Client: My target is a Lactobacillus type II toxin-antitoxin mRNA interferase toxin of the RelE/StbE family: MKQVEVYFSPTYKKELKKLKKKNYPIKLITQCLKAIIAQDNKILKKIKHHSLQGNWKGFNEFHPGRLSSNSNLNYDQWIVIYTFSKNKLILTLVSTGNHEILTKHKPKTLLNNKL

The starting nanobody is: EVQLVESGGGVVQPGGSLRLSCAASGFTDDFPSVYWYRQAAGIERELIASIFTFGFRAYVKSVKGRFTISRDNSENTMYLQMNSLRAEDTGLYYCAKEGDFPYGDDVIIFEDIFYWGQGTLVTVSS

The two are predicted to dock like this:
């Protein structure tokens, strides 16, 4: 089975810890990543997967909360931003939180390029 | 101790049916998402069917309409009902379940997140 390396940016790790403390169902990110790697279009549509534009060109976004049950609707604004080099099989998780991260962060500073 | 055990494989004629089982034990959470993979000789394992935590089911085109994934929470068991079997369905069938999502690492190999069963062999021949 082809191996995909998943890198976690320092910013993503800090943000994920905050979401975990708030009892966000972070395990849903794994299911989203599986659909992204497998190119499962049905799941990709459900999680609102799409490429970002403008200053965020080259980055992608998805909504893990779309895979949760209806028991907690607070997850509707939860997003994850990532990049994926399919040629190198490298996926980098860049940032997570609500849509404010798109205005709060600058794309190039989030990668903190040591990949 | 976490275990996944597949059963129900065997030899069957084209057009026949089989029902595979995957018994899970040692998991601390419910059985929220499970996957079936198929491996033909000399080829990498390929995802063929999924059932997600929200109950959504997905199939690859080659099995859609012929295979049905289901689960029985009372027995911690999931199933793959395979109908209208073809010679190209021959292979080793694995179930898989994701483990905990890592949040402290700098890098991981994605496939290392998952637990796998031993596989059950399905042979479709006349």
């Amino acid at each position: 089975m082809k191996q995909v390396e998943v890198y976690f940016s320092p910013t993503y790790k800090k943000e994920l810890k905050k979401l975990k403390k708030k009892n966000y169902p972070i395990k849903l990110i794994t299911q989203c990543l599986k659909a992204i790697i497998a190119q499962d279009n049905k799941i990709l549509k459900k999680i609102k997967h799409h490429s970002l534009q403008g200053n965020w060109k080259g980055f992608n976004e998805f909504h893990p909360g779309r895979l949760s049950s209806n028991s907690n609707l607070n997850y509707d604004q939860w997003i994850v931003i990532y990049t994926f080099s399919k040629n190198k099989l490298i996926l980098t998780l860049v940032s997570t939180g609500n849509h404010e991260i798109l205005t709060k962060h600058k794309p190039k500073t989030l990668l903190n390029n040591k990949l | 101790e976490v275990q996944l055990v597949e059963s129900g494989g065997g030899v069957v004629q084209p057009g026949g049916s089989l029902r595979l089982s995957c018994a899970a034990s040692g998991f601390t959470d419910d059985f929220p998402s499970v996957y079936w993979y198929r491996q033909a000789a000399g080829i990498e394992r390929e995802l063929i069917a999924s059932i997600f935590t929200f109950g959504f089911r997905a199939y690859v085109k080659s099995v859609k309409g012929r295979f049905t994934i289901s689960r029985d929470n009372s027995e911690n068991t999931m199933y793959l009902q395979m109908n209208s079997l073809r010679a190209e369905d021959t292979g080793l069938y694995y179930c898989a379940k994701e483990g905990d999502f890592p949040y402290g690492d700098d890098v991981i190999i994605f496939e290392d997140i998952f637990y796998w069963g031993q596989g059950t062999l399905v042979t479709v021949s006349s």

How does it sit?

Consultant: All structures and outcomes here come from computational predictions of the interface, not measurements. Numbering is sequential along each chain, and residues are the binder's unless labelled as the target's.

CDR3 residues D106, I108 and F110 pair backbone to backbone with target F8, V6 and V4, while F101 and F110 cover a largely hydrophobic surface. CDR2 lies against target Q31, I43 and L67, and aspartates form salt bridges with target K13 and K27.

Client: What does F101K+D105E do?

Consultant: F101 nestles among target F8, L16, I29, T30, L33 and L93; D105 grazes target F8 and K13. The pair is predicted to be severely damaging, with no reliable pose. Burying a charge among hydrophobic residues is the likely problem, though neither mutation is isolated.

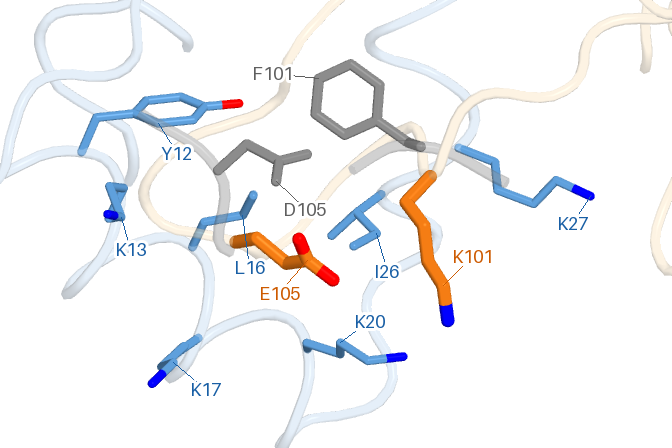
F101K+D105E laid onto the earlier pose near target L16 and I26, with old side chains gray, new ones orange and target residues blue. Here and below, any dashes link polar atoms that lie close in one sampled model; the discussion ignores those that don't recur across predictions.

Client: And P32D?

Consultant: P32, in CDR1, has no consistent target contact. The mutation is expected to enhance affinity, making this design the current lead. D32 forms a salt bridge with target K27, which probably outweighs F56 losing contact with target I43.

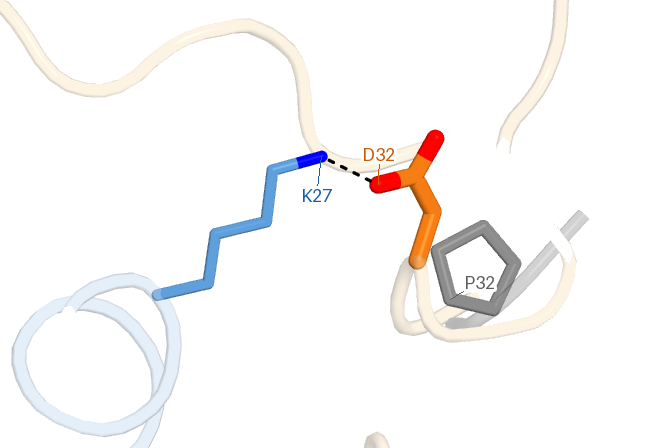
P32D beside target K27, with the old binder laid onto the new pose.

Client: What about T53V?

Consultant: T53, in CDR2, hydrogen bonds to target Q31 through both backbone and side chain. Valine is predicted to be damaging and is dropped. It merely rests against that glutamine, suggesting that similar size cannot replace the hydroxyl.

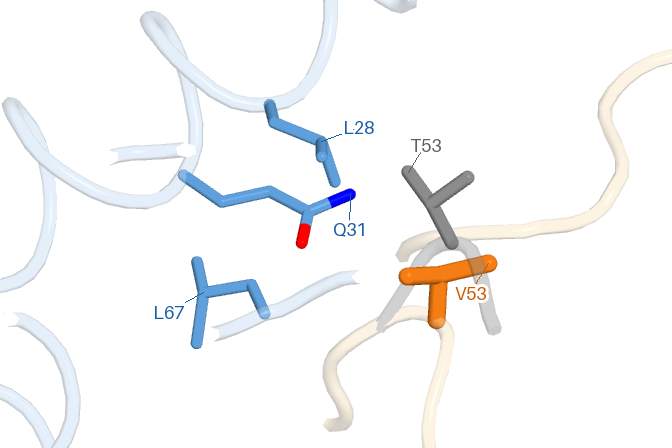
T53V with target L28, Q31 and L67.

Client: How does F52Y+F56T fare?

Consultant: In CDR2, F52 touches target Q31, I43 and L67, and F56 now meets target K46. This design is predicted to be advantageous and becomes the current lead. Y52 keeps the same partners, while T56 only skims the surface. R57 gains a backbone hydrogen bond to target K42, and E111 a salt bridge to target K34. More polar side chains may suit this lysine-rich area, but the credit cannot be divided.

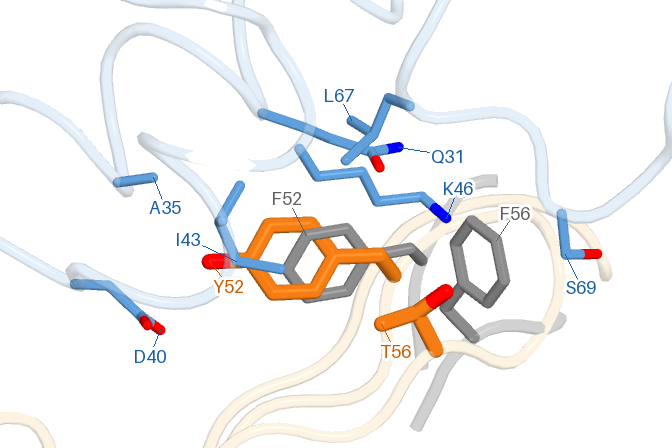
F52Y+F56T among target Q31, I43, K46 and L67.

Client: What happens with E98R?

Consultant: E98, in CDR3, lies against target T30 and hydrogen bonds to target Q31. Arginine is expected to reduce affinity sharply, and no dependable pose emerges. A longer, positive side chain near target K27 and K34 is plausibly repelled.

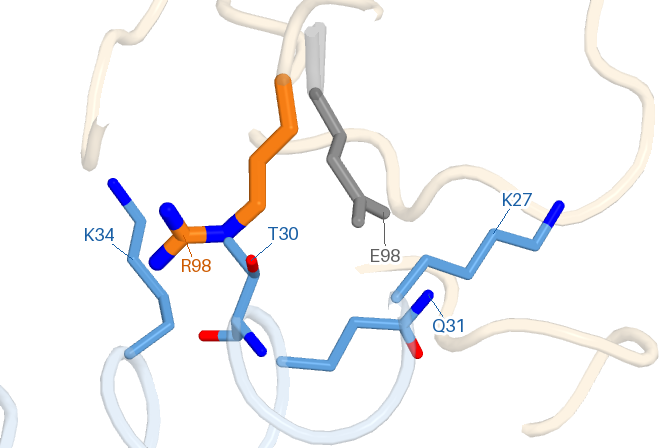
E98R laid onto the earlier pose, with target K27, T30, Q31 and K34.

Client: And F54M+Y103R+D105L?

Consultant: F54 touches target S68, Y103 rests on target L16 and K20, and D105 makes only glancing contact. Together they are predicted to be damaging, so the current lead stands. M54 spans target L67, S68 and S69, and L105 stays marginal, but R103 has no stable partner and the D32 and E111 salt bridges disappear. Repulsion between R103 and target K20 may contribute.

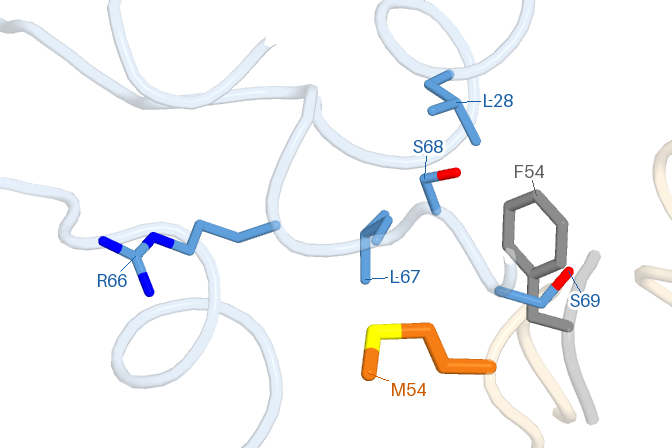
F54M near target L67, S68 and S69.

Client: What about Y52H?

Consultant: Y52 sits against target Q31, I43 and L67. Histidine is expected to reduce affinity. It only brushes target Q31, and E111 and F114 lose contacts with target K34. The smaller ring probably underfills the site.

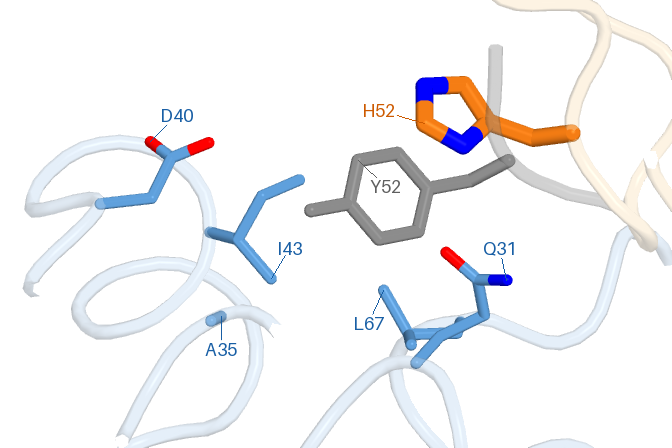
Y52H with target Q31, I43 and L67.

Client: And Y52E+R57D?

Consultant: Y52 has those same partners, and the R57 backbone bonds to target K42. The predicted effect is heavily damaging. E52 gains a salt bridge to target K34, but D57 disengages and Y37 loses that lysine. Complementary charge apparently cannot replace the ring's packing, though both mutations may matter.

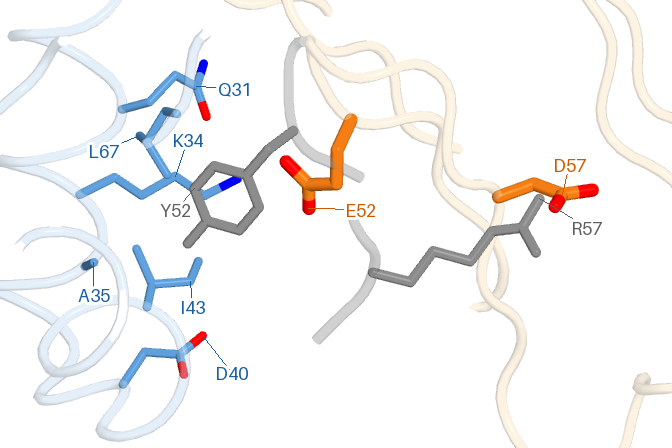
Y52E+R57D near target Q31, K34, D40 and I43.

Client: How about F31D+Y52N+F114A?

Consultant: F31, in CDR1, grazes target K27 and Q31; Y52 covers target Q31, I43 and L67; and F114, in CDR3, meets target T30 and K34. This design is expected to reduce affinity greatly and cannot be placed reliably. Removing three aromatic rings probably sacrifices too much packing.

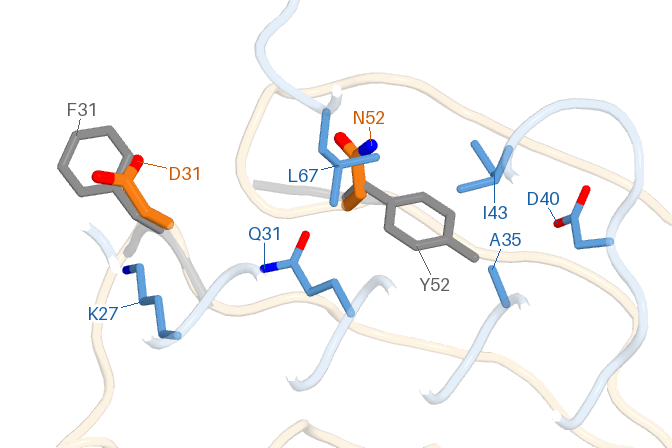
Y52N and F31D laid onto the earlier pose near target K27, Q31 and I43.

Client: What does Y35D+F54T+Y103D do?

Consultant: Y35, in CDR1, leans on target K34, F54 on target S68, and Y103 on target L16 and K20. The combination is predicted to be advantageous and becomes the current lead. D35 and D103 form salt bridges with target K34 and K20 respectively, and T54 touches target K46 and L67. The new charge pairs likely help offset the loss of the D32 salt bridge and of Y37's hold on target K34.

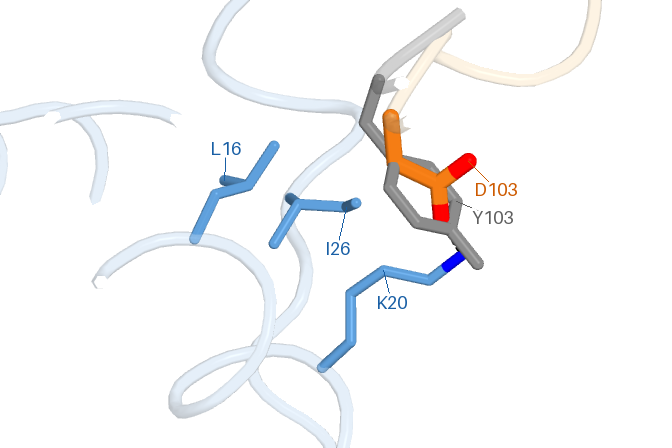
Y103D with target L16, K20 and I26.

Client: And F114Y?

Consultant: F114 now touches only target T30. Tyrosine is predicted to be tolerated, with no clear gain, and is not kept. It preserves that contact, although F110 loses its packing against target V4. The hydroxyl seems to add nothing.

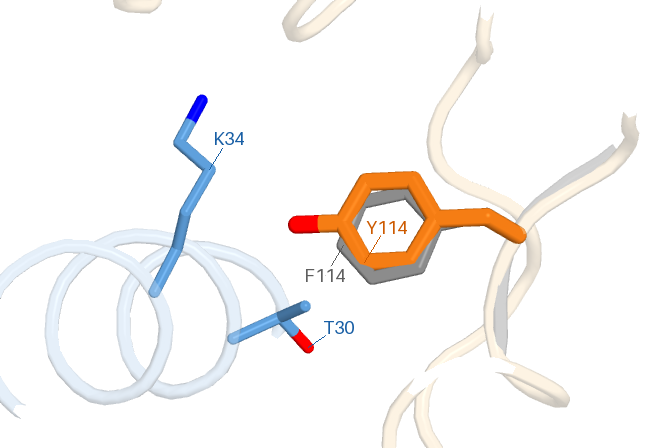
F114Y beside target T30 and K34.

Client: What about R57T?

Consultant: In the current lead, R57 scarcely reaches target K42. Predicted affinity is essentially unchanged, so arginine stays. T57 makes a backbone hydrogen bond to that lysine and S33 bonds to target K34, while T53 loses contacts with target Q31 and L67. These shifts may cancel.

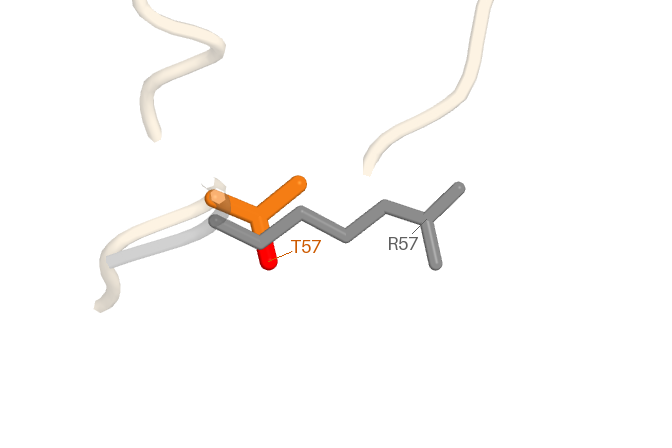
R57T, with no target residue close enough to draw.

Client: And D35Y?

Consultant: D35 lies against target K34 and pairs with its charge. Restoring tyrosine is expected to reduce affinity. Y35 keeps the packing and Y37 regains its hydrogen bond, but the salt bridge is gone. This single reversal shows that D35 contributes in the current lead, probably through its charge.

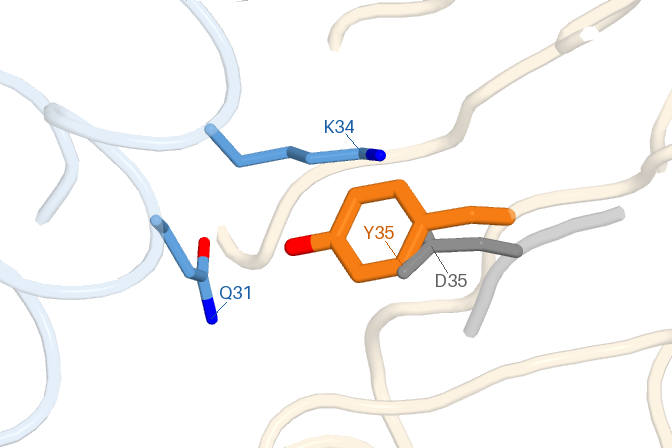
D35Y with target Q31 and K34.

Client: How does Y52M fare?

Consultant: Y52 now contacts target Q31, K34, A35 and I43. Methionine is predicted to be strongly damaging. It retains only target Q31 and I43, and hydrogen bonds from T53, G104 and D105 are lost. A flexible hydrophobic chain seems a poor substitute for a broad, rigid ring.

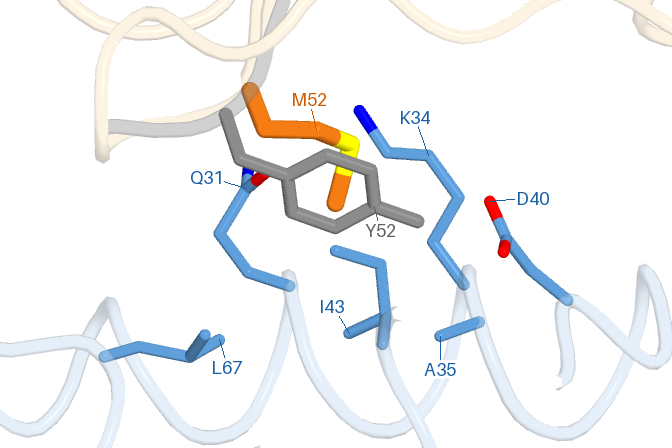
Y52M among target Q31, K34, A35 and I43.

Client: What about Y52T+F101P+F114L?

Consultant: Y52 has those same partners; F101 fits against target F8, L16, I26, I29 and T30; and F114 meets target T30. A large reduction in affinity is expected. T52 and L114 lose consistent contact, and P101 keeps only target F8. Lost packing is the likely cause, though no one mutation can be blamed.

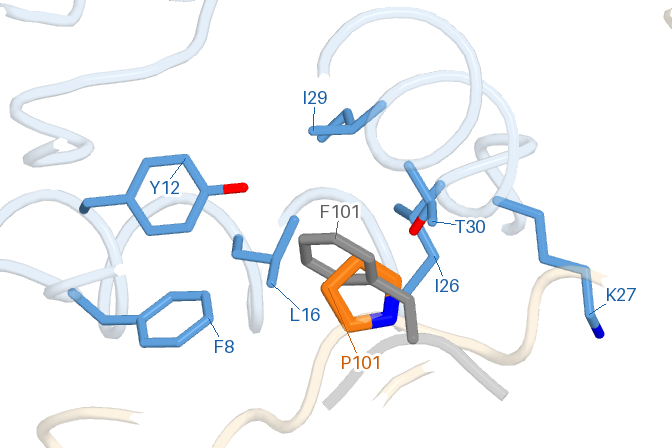
F101P with target F8, L16, I26, I29 and T30.

Client: And D105Q?

Consultant: D105 hydrogen bonds through its backbone to target K13. Glutamine is predicted to be tolerated, leaving the current lead in place. Q105 only skims target F8 and K13, suggesting that this side chain matters little.

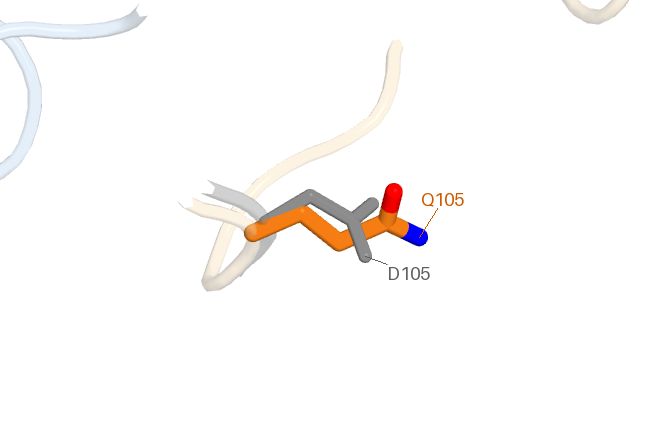
D105Q, with no target residue near enough to show.

Client: Which design is best overall?

Consultant: The one carrying P32D+Y35D+F52Y+F54T+F56T+Y103D. Its interface is confidently modelled, and its mutations are expected to enhance affinity greatly over the start: EVQLVESGGGVVQPGGSLRLSCAASGFTDDFDSVDWYRQAAGIERELIASIYTTGTRAYVKSVKGRFTISRDNSENTMYLQMNSLRAEDTGLYYCAKEGDFPDGDDVIIFEDIFYWGQGTLVTVSS

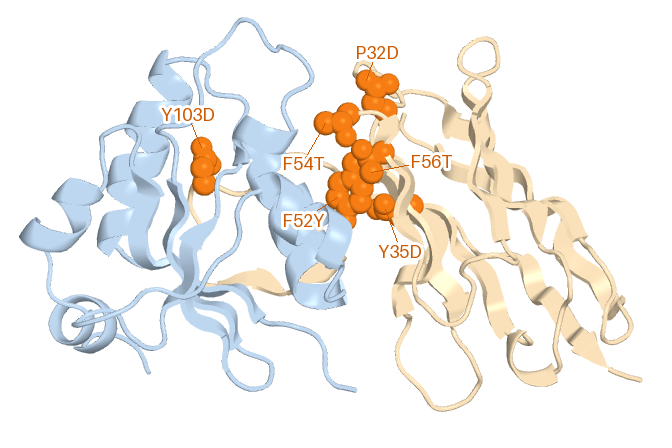
The final complex, with the target pale blue, the binder pale orange and side chains that differ from the start as orange spheres.

Client: So what does this target want from a binder?

Consultant: The predictions favor a hydrophobic core with an acidic rim. CDR3 pairs with the target's backbone through D106, I108 and F110, and covers its hydrophobic surface with F101 and F110, although of these only F101 is varied, and never alone. Position 52 does best with a large aromatic ring, and position 53 prefers threonine to valine beside target Q31.

Around that core, D29, D35, D103 and D106 meet target K27, K34, K20 and K13 respectively, with the clearest support for D35. D32 also helps when introduced, though its salt bridge does not persist. R57T, D105Q and F114Y make little difference.

The predictions argue against positive charge at position 98, and probably at 101 and 103, and against giving up the rings at 52 and 101, even where the replacement offers a salt bridge.